The surface covered by this antibody lay across several helices and their adjoining loops on a phosphoribosylglycinamide formyltransferase from the Terrabacteria group. All structures and binding outcomes here were computational predictions, computed by a model rather than measured.

The target sequence was: MTPEETAVLDRLRAVCLALPEVEERESHGEPTWFIRGKRTLAMFSSHHHGKRLGFWCPAPEGVQELRMEQDPDVFYRPPYVGVHGWLGVNLDAGPDWEDVEEIVRDAYLKVAPKTLAARLA

The antibody Fv began as: VH: QVQLQQSGPRLVRPSQTLSLTCAISGDSVTRTGVAWSWIRQSPSRGLEWLGRTRYSKEWKNEYAVSVKSRITVNPDTSRNQFTLQLNSVTPEDTALYYCARQSIWSVSGRFAYWGQGTLVTVSS VL: QSALTQPASVSGSPGQSITISCTGTSSDVVSPDLVTWYQQHPDKAPKVLLYYVDFRASGVSSRFSGSKSGNTASLTISGLQAEDQADYHCSSPLRGNRYVFGGGTKLTVL

Structure prediction before any mutation:
């Protein structure tokens, strides 16, 4: 990984691990974050094999479409999971990390057990 | 840190063009991830989003359906500002006009930074 | 009116809790998760209070909280204080890169 990719990964890792009961492990060759080791919160996407630098995450119903309308150069439908409403986020565009935190929180609220989601309140 | 300063005339005659300017300090009108919006407020309609300009590889504009035939929002990169032009005004366009910076990386599209407001009266 | 419906007014006494609703009335309103709440004192611009259900903007008291149910987002103010007397607005994105505000709610503190 380049220094730039490593910096993005470290920043995203901090965002994900700040959430309750989130754990990191490798999945499909990429750092991936899970809630209670079971539910996927986010998967890092590197430039490796032509992927965009950023991450894939679940999104609330309707949000994939809205975000792609807002900025199709930043937001895209990822392969495989995109048909299930997952969102791809291109971080090469130089993100506002407060907005990345909001995206990751949305993913958490989408997939977390209700008892864990309530702890964010 | 980010500050928006509005200017423009406060009285406009019916059928003329309402023009307002919003000067930006502490940020750039070309900043990606944000949009530069105009919002107005009246007793009868409350807050009403009118439209915006934003830069993402190129300049893009979006306008509310209610005004899209009459509105133009333009950036001015040399002066770091953006403008509202609303053509063919009527007394129903009398309102308090705000400019605002809108976060567009947030899907909510929230407006966190507002200008001071300009009350524009449309009257003969 | 707007694709977002708010009560025109609510009132409460100091120390009480009050709740203001914001309900989507059009298919173009995607989700109450996306509602932003603003507080507006007289002669001032609106100020962000909450977004993404219950994320508080910087400097906003923990007395302000949010929730959702069905197609309705709700703002709750606990421990009501005289300074909370203001107008409260909700906003939401619409499909097609458009945005809408609710009609606003005037909160009176008795």
């Amino acid at each position: 990984m380049t220094p730039e990719e490593t910096a993005v990964l470290d920043r995203l890792r901090a965002v994900c691990l700040a959430l309750p009961e989130v754990e990191e492990r490798e999945s499909h060759g990429e750092p991936t974050w899970f809630i209670r080791g079971k539910r996927t919160l986010a998967m890092f996407s590197s430039h490796h094999h032509g992927k965009r630098l950023g991450f894939w995450c679940p999104a609330p119903e309707g949000v994939q479409e809205l975000r792609m309308e807002q900025d199709p150069d930043v937001f895209y439908r990822p392969p495989y999971v995109g048909v299930h409403g997952w969102l791809g986020v291109n971080l090469d565009a130089g993100p506002d990390w407060e907005d990345v935190e909001e995206i990751v929180r949305d993913a958490y609220l989408k997939v977390a057990p209700k008892t864990l989601a309530a702890r964010l309140a | 840190q980010v500050q928006l300063q509005q200017s423009g005339p406060r009285l406009v005659r019916p059928s003329q063009t309402l023009s307002l300017t919003c000067a930006i300090s502490g940020d750039s009108v070309t900043r990606t991830g944000v949009a530069w919006s105009w919002i107005r407020q009246s007793p009868s309609r409350g807050l009403e989003w009118l439209g915006r300009t934003r830069y993402s590889k190129e300049w893009k504009n979006e306008y509310a359906v209610s005004v899209k035939s009459r509105i133009t929002v333009n950036p001015d990169t040399s002066r770091n500002q953006f403008t509202l032009q609303l053509n063919s005004v009527t007394p129903e366009d009398t309102a308090l006009y705000y400019c605002a910076r809108q976060s567009i990386w947030s899907v909510s599209g929230r407006f966190a930074y507002w200008g001071q407001g300009t009350l524009v009266t449309v009257s003969s | 009116q707007s694709a977002l419906t708010q009560p025109a007014s609510v009132s409460g006494s100091p120390g009480q809790s009050i709740t203001i609703s914001c309900t989507g009335t059009s298919s173009d309103v995607v989700s109450p998760d996306l509602v932003t709440w603003y507080q507006q004192h007289p002669d001032k611009a609106p100020k962000v209070l909450l977004y993404y259900v219950d994320f508080r903007a910087s400097g906003v008291s923990s007395r302000f909280s949010g929730s959702k149910s069905g197609n309705t987002a709700s703002l709750t103010i606990s421990g009501l204080q005289a300074e909370d007397q203001a107008d409260y607005h909700c906003s939401s994105p619409l499909r097609g890169n458009r945005y809408v505000f609710g009609g606003g709610t005037k909160l009176t503190v008795l």

We will mark antibody residues HC or LC, for heavy or light chain, numbered sequentially along each. Unmarked residues belong to the target. Each step modified the best design so far.

We began with HC V107->L and LC V30->G. The HC valine lay against V63, L66 and R67, its backbone hydrogen-bonded to Q70, while the LC valine touched G62 and L66. The pair was expected to hurt and was dropped. Leucine reached D106 but left L66 and Q70, and glycine held nothing steadily, so lost packing around L66 may have been responsible.

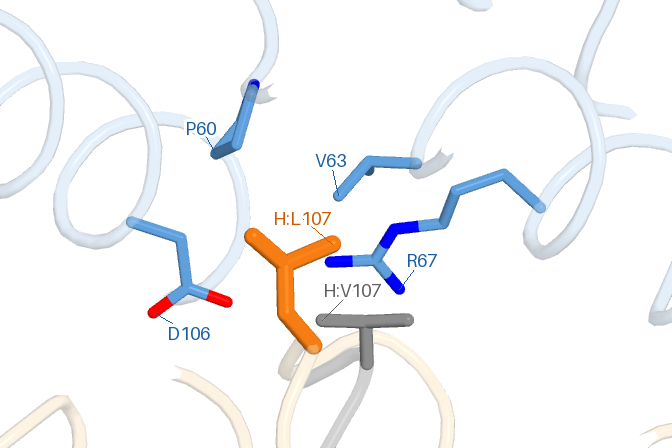
HC V107->L near P60, V63, R67 and D106, with the old binder overlaid on the new pose, the old side chain gray, the new orange and the target blue. These views use one predicted model apiece and draw its polar contacts as dashes; the description keeps to bonds found in a majority of the models.

Next came HC S56->N, where serine grazed D71 and D73, and LC F55->Y, where phenylalanine rested on R105. These replacements were expected to hurt, so the starting design stayed. The complex could not be modelled reliably, leaving no contacts to explain why.

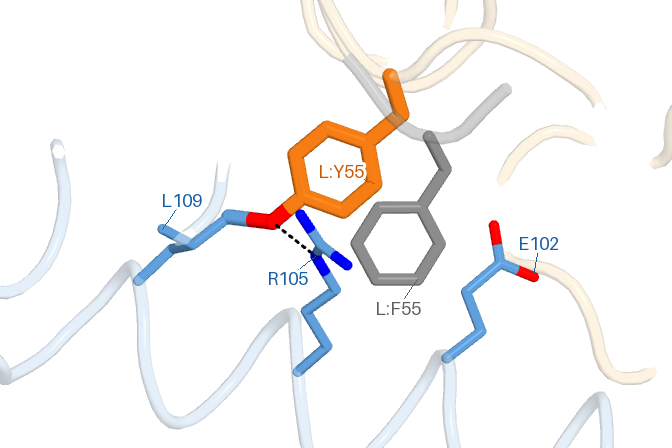
LC F55->Y beside E102, R105 and L109.

The third step paired HC S103->R with LC L94->M. The serine, in CDR-H3, hydrogen-bonded to D99, and the leucine brushed L66. This was expected to help greatly, and both were kept. Arginine formed a salt bridge with E102, while further bridges appeared from HC R31 to E98 and HC R54 to D71. Methionine still only brushed L66. Added positive charge plausibly suited this acidic helix, though neither replacement was tested alone.

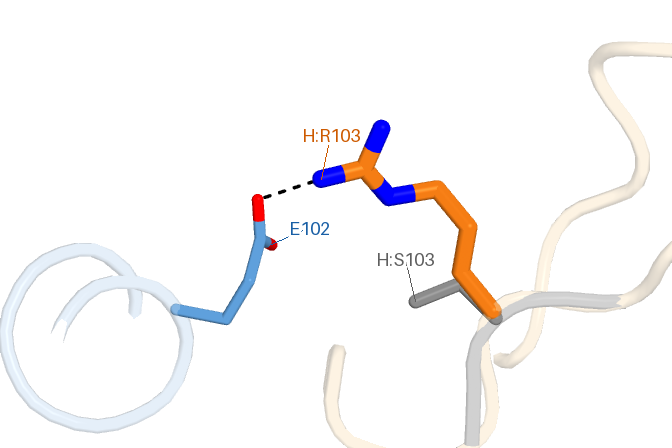
HC S103->R and E102, with the old binder overlaid on the new pose.

Then came HC K57->Y and LC S31->K. The original lysine packed against D73 and paired with its charge; the serine skimmed E61. The combination, expected to hurt, was set aside. Tyrosine touched D73 and A93 and hydrogen-bonded to N90, while the new lysine made only glancing contacts. Losing the HC K57 salt bridge, along with that from HC R31 to E98, perhaps outweighed the gains.

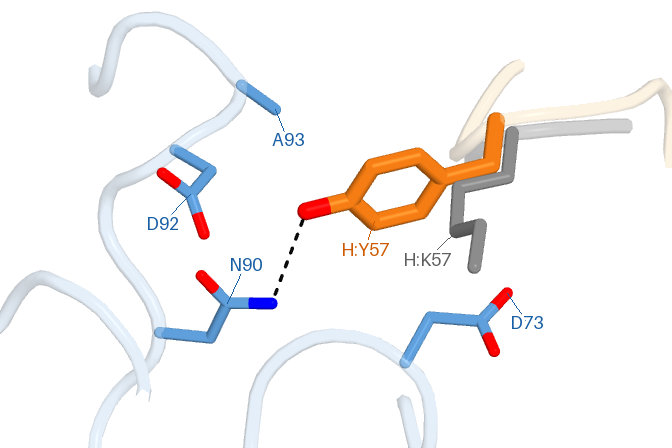
Overlay of HC K57->Y near D73, N90, D92 and A93.

Step five combined HC R54->H and LC G96->R. HC R54 held both the backbone of Q70 and the carboxylate of D71, and the glycine's backbone bonded to E69. The change was expected to hurt and was discarded. The E69 bond survived, but histidine found no stable partner, probably being too short and too weakly charged.

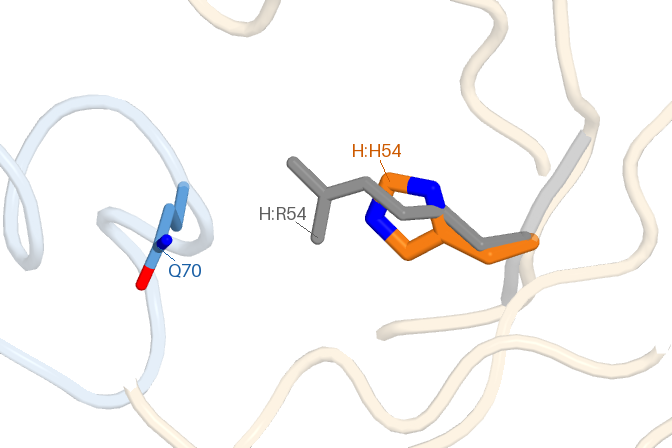
Overlay of HC R54->H beside Q70.

HC R54->S changed that same partner of Q70 and D71, alongside LC Y51->F, at a framework position lightly touching R105. Together they were expected to hurt badly, and neither stayed. Neither new residue kept a lasting target contact. Both results at HC 54 suggested a need for arginine's reach and charge, although the accompanying replacements may have contributed.

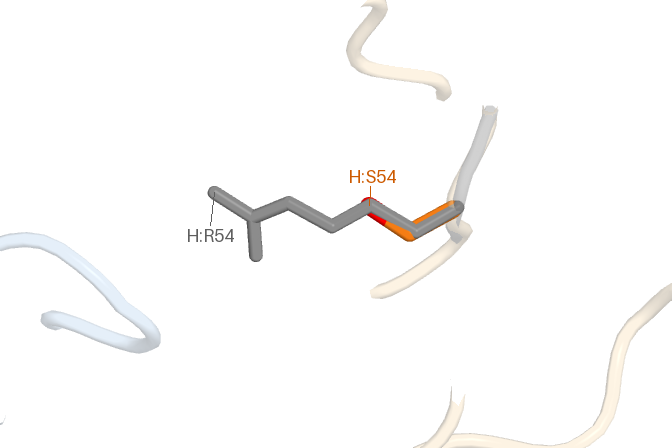
HC R54->S, with the old binder overlaid on the new pose.

Step seven brought HC I104->D and LC Y51->W. The isoleucine leaned on Q70 and made backbone hydrogen bonds to R67 and Q70; the tyrosine just reached R105. This pair was expected to hurt severely and was rejected. Aspartate lost those bonds and sat near D71, whose bridge to HC R54 disappeared, while tryptophan only grazed E102. Repulsion between carboxylates was a likely cause.

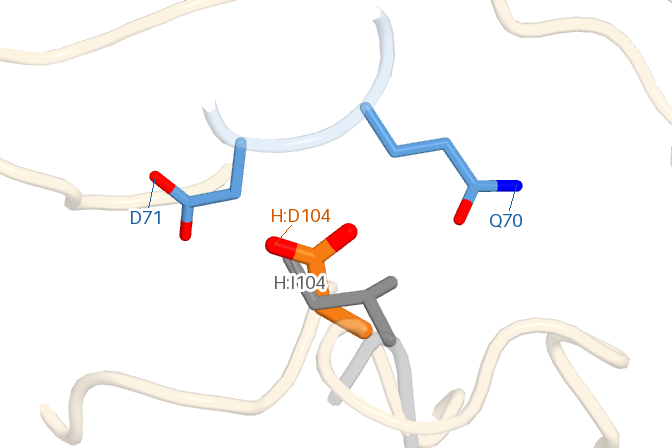
Overlay of HC I104->D near Q70 and D71.

Two CDR-H3 neighbours followed, HC W105->E and HC S106->Y. Tryptophan nestled among V74, F75, P95, D99 and I103, and both residues bonded to R67 through their backbones. Expected to hurt a great deal, the replacements went no further. Glutamate touched only E102, and tyrosine met R105 and L109. A largely nonpolar pocket had lost its occupant, presumably because a carboxylate is costly to bury there.

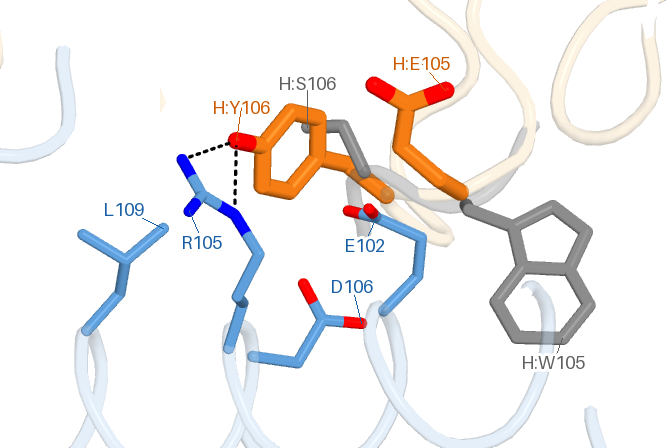
Overlay of HC W105->E and HC S106->Y near E102, R105, D106 and L109.

In step nine, HC R31->K altered a salt-bridge partner of E98, and LC A57->P altered a residue with no steady hold on the target. The result was expected to help and became the best design so far. Lysine kept the bridge, proline stayed out of contact, and HC S106 gained a hydrogen bond to D106. Proline may have stiffened its loop, but the contacts explained little.

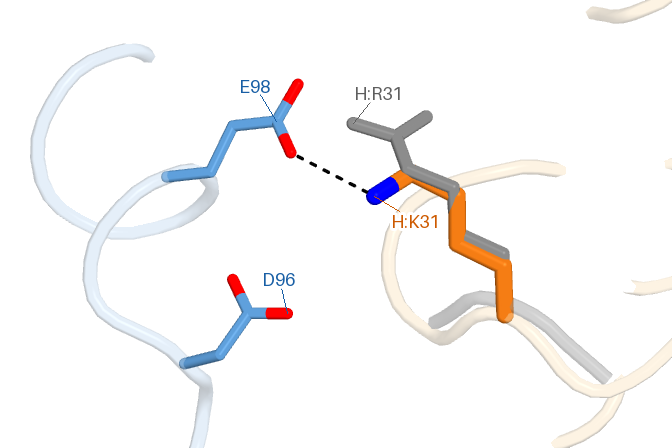
HC R31->K beside D96 and E98.

Next were HC W105->F and LC F55->Y. The tryptophan now lay against D71, V74, F75 and D99, and the LC phenylalanine against L109, L120 and A121. Predicted binding was about unchanged, and neither was adopted. HC F105 touched D71, F75, D99 and I103, suggesting that a smaller aromatic ring could serve. Tyrosine retained L109 and traded its other packing for a hydrogen bond to R105.

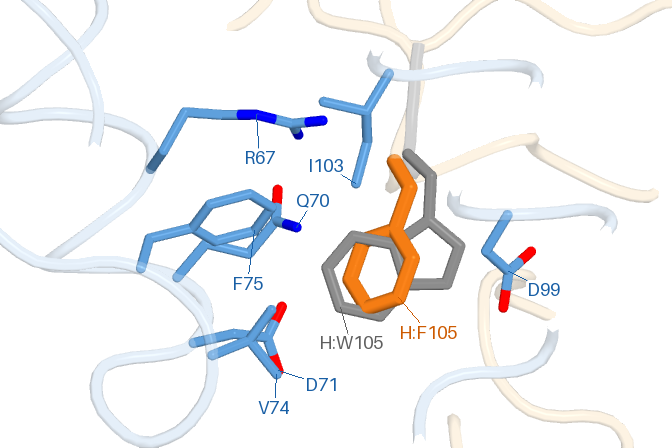
HC W105->F among D71, V74, F75, D99 and I103.

Step eleven joined HC S56->N to HC G109->Y. By now the serine hydrogen-bonded to D71, while the glycine had no regular partner. These were expected to help, and both were carried forward. Asparagine bonded to both D71 and D73, and tyrosine to R67. The added hydrogen bonds probably outweighed lost contacts with V63 and D106. Asparagine had also appeared in step two, so its partner or background apparently mattered.

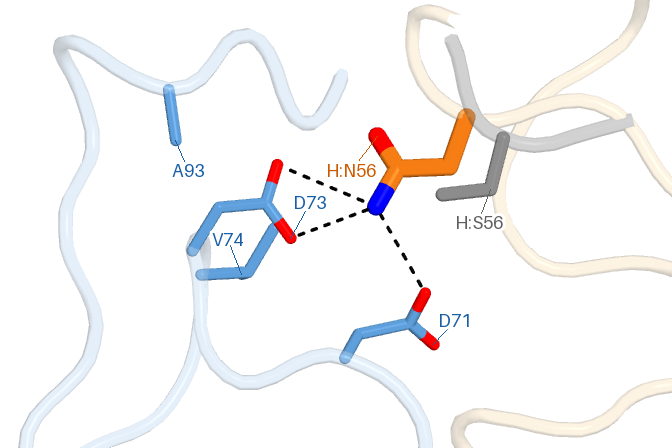
HC S56->N near D71, D73, V74 and A93.

HC I104->P then came with HC W105->F. Isoleucine's backbone still bonded to R67 and Q70, while tryptophan filled its pocket and hydrogen-bonded to D71. The pair was expected to hurt and was left behind. Proline scarcely reached Q70, and phenylalanine lay against R67, Q70 and D99, away from V74 and F75. Since phenylalanine had seemed tolerable earlier, suspicion fell on proline, which restricts the backbone and lacks an amide hydrogen.

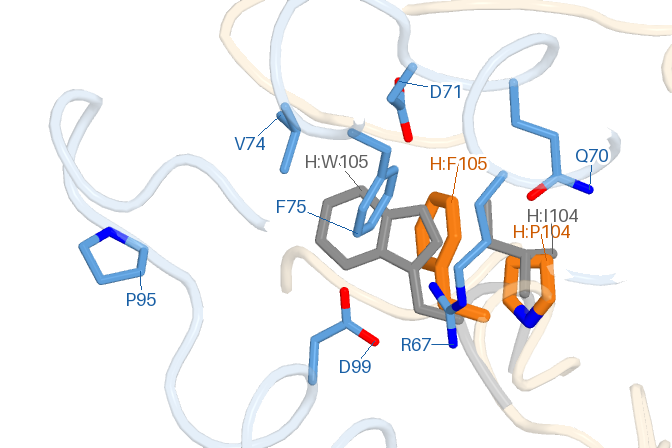
HC I104->P and HC W105->F near R67, Q70, V74, F75 and D99.

Step thirteen made HC S106->D, at a serine whose backbone bonded to R67, and LC S31->R, at one resting on E61. This was expected to hurt substantially and was not kept. The new aspartate faced the target's own D106, while arginine contacted P60 and the backbone of E61. HC N56 also lost both hydrogen bonds, so charge repulsion may have unsettled the wider interface.

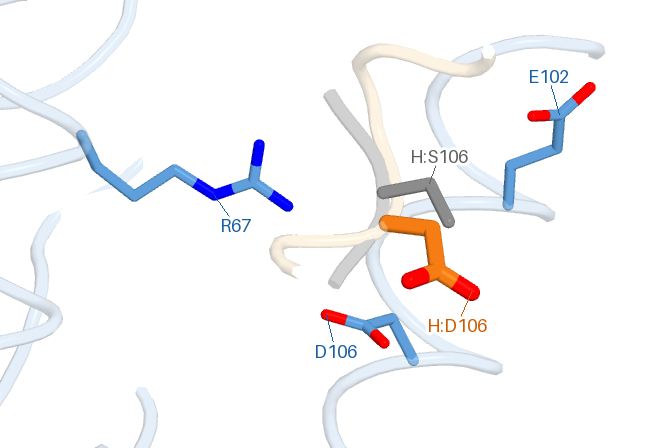
HC S106->D near the target's R67, E102 and D106.

With HC K57->R and LC P93->E, the outgoing residues touched A93 and L66, respectively. Little difference was expected, and the best design so far stood. Arginine bridged to D73, and glutamate to R67 while retaining L66. However, HC S106 and HC Y109 lost their bonds to R67, and HC R103 lost its bridge to E98, so gains and losses possibly cancelled.

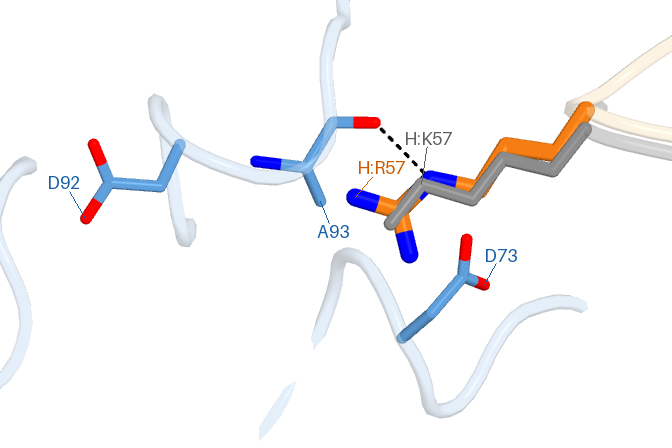
HC K57->R beside D73, D92 and A93.

Next, HC W105->T replaced the ring lying among D71, V74, F75, P95 and D99, and LC N97->L replaced a residue touching Q70. They were expected to hurt and were dropped. Leucine added contact with E69, but threonine packed only against D99, despite a backbone bond to R67. It was probably too small for the pocket.

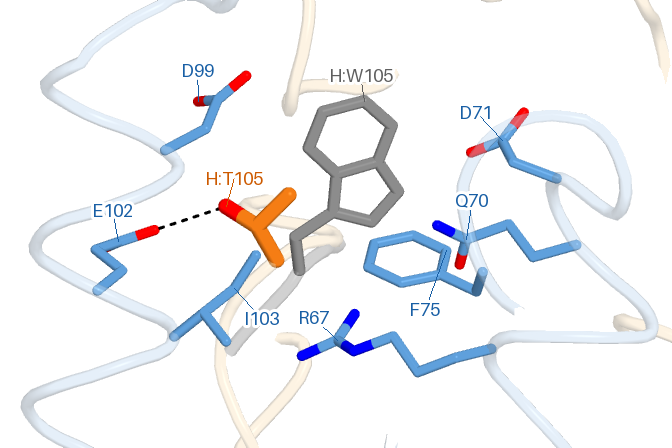
HC W105->T near R67, D71, F75, D99 and I103.

Step sixteen combined HC R110->K and LC F55->H. Arginine formed a salt bridge with E102, and phenylalanine covered L109, L120 and A121. The pair was expected neither to help nor to hurt appreciably, and was not retained. Lysine had no lasting contact, and HC R103 also lost its E102 bridge. Histidine kept most of the packing and hydrogen-bonded to R105 and the backbone of L120, perhaps compensating.

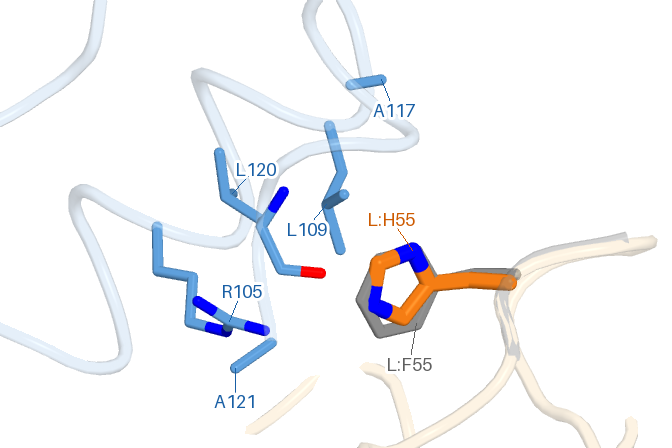
LC F55->H among R105, L109, A117, L120 and A121.

The best design overall came from step eleven and was predicted to bind far better than the start. It carried HC R31->K, HC S56->N, HC S103->R, HC G109->Y, LC A57->P and LC L94->M.

Its sequence was: VH: QVQLQQSGPRLVRPSQTLSLTCAISGDSVTKTGVAWSWIRQSPSRGLEWLGRTRYNKEWKNEYAVSVKSRITVNPDTSRNQFTLQLNSVTPEDTALYYCARQRIWSVSYRFAYWGQGTLVTVSS VL: QSALTQPASVSGSPGQSITISCTGTSSDVVSPDLVTWYQQHPDKAPKVLLYYVDFRPSGVSSRFSGSKSGNTASLTISGLQAEDQADYHCSSPMRGNRYVFGGGTKLTVL

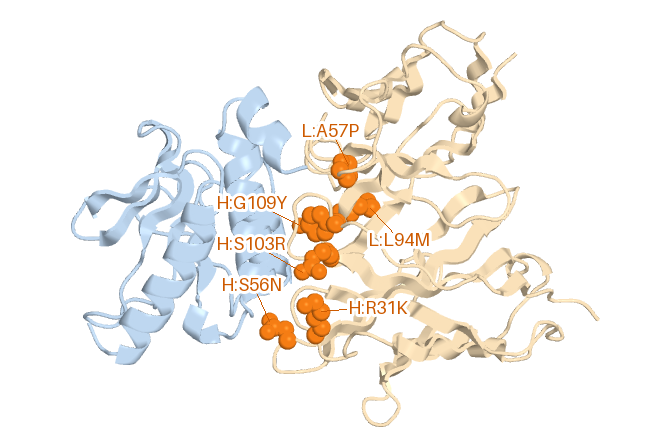
The final complex, with the target pale blue, the antibody pale orange and the changed side chains as orange spheres.

So what did this target want? The predictions favored positive side chains facing its acidic patches: arginine at HC 103 for E98, D99 and E102, lysine at HC 31 for D96 and E98, and arginine at HC 54 for Q70 and D71. They favored an aromatic ring at HC 105, in the pocket around F75, flanked by backbone hydrogen bonds from HC 104 and HC 106 to the helix bearing R67 and Q70. Around that core, they favored hydrogen-bonding side chains at HC 56 and HC 109 together, with nonpolar contact maintained at L66 and L109.

The predictions went against acidic residues at HC 104 through HC 106, proline at HC 104, a small residue at HC 105, and shorter, neutral ones at HC 54. Because every step changed two residues, each of these preferences remained an inference.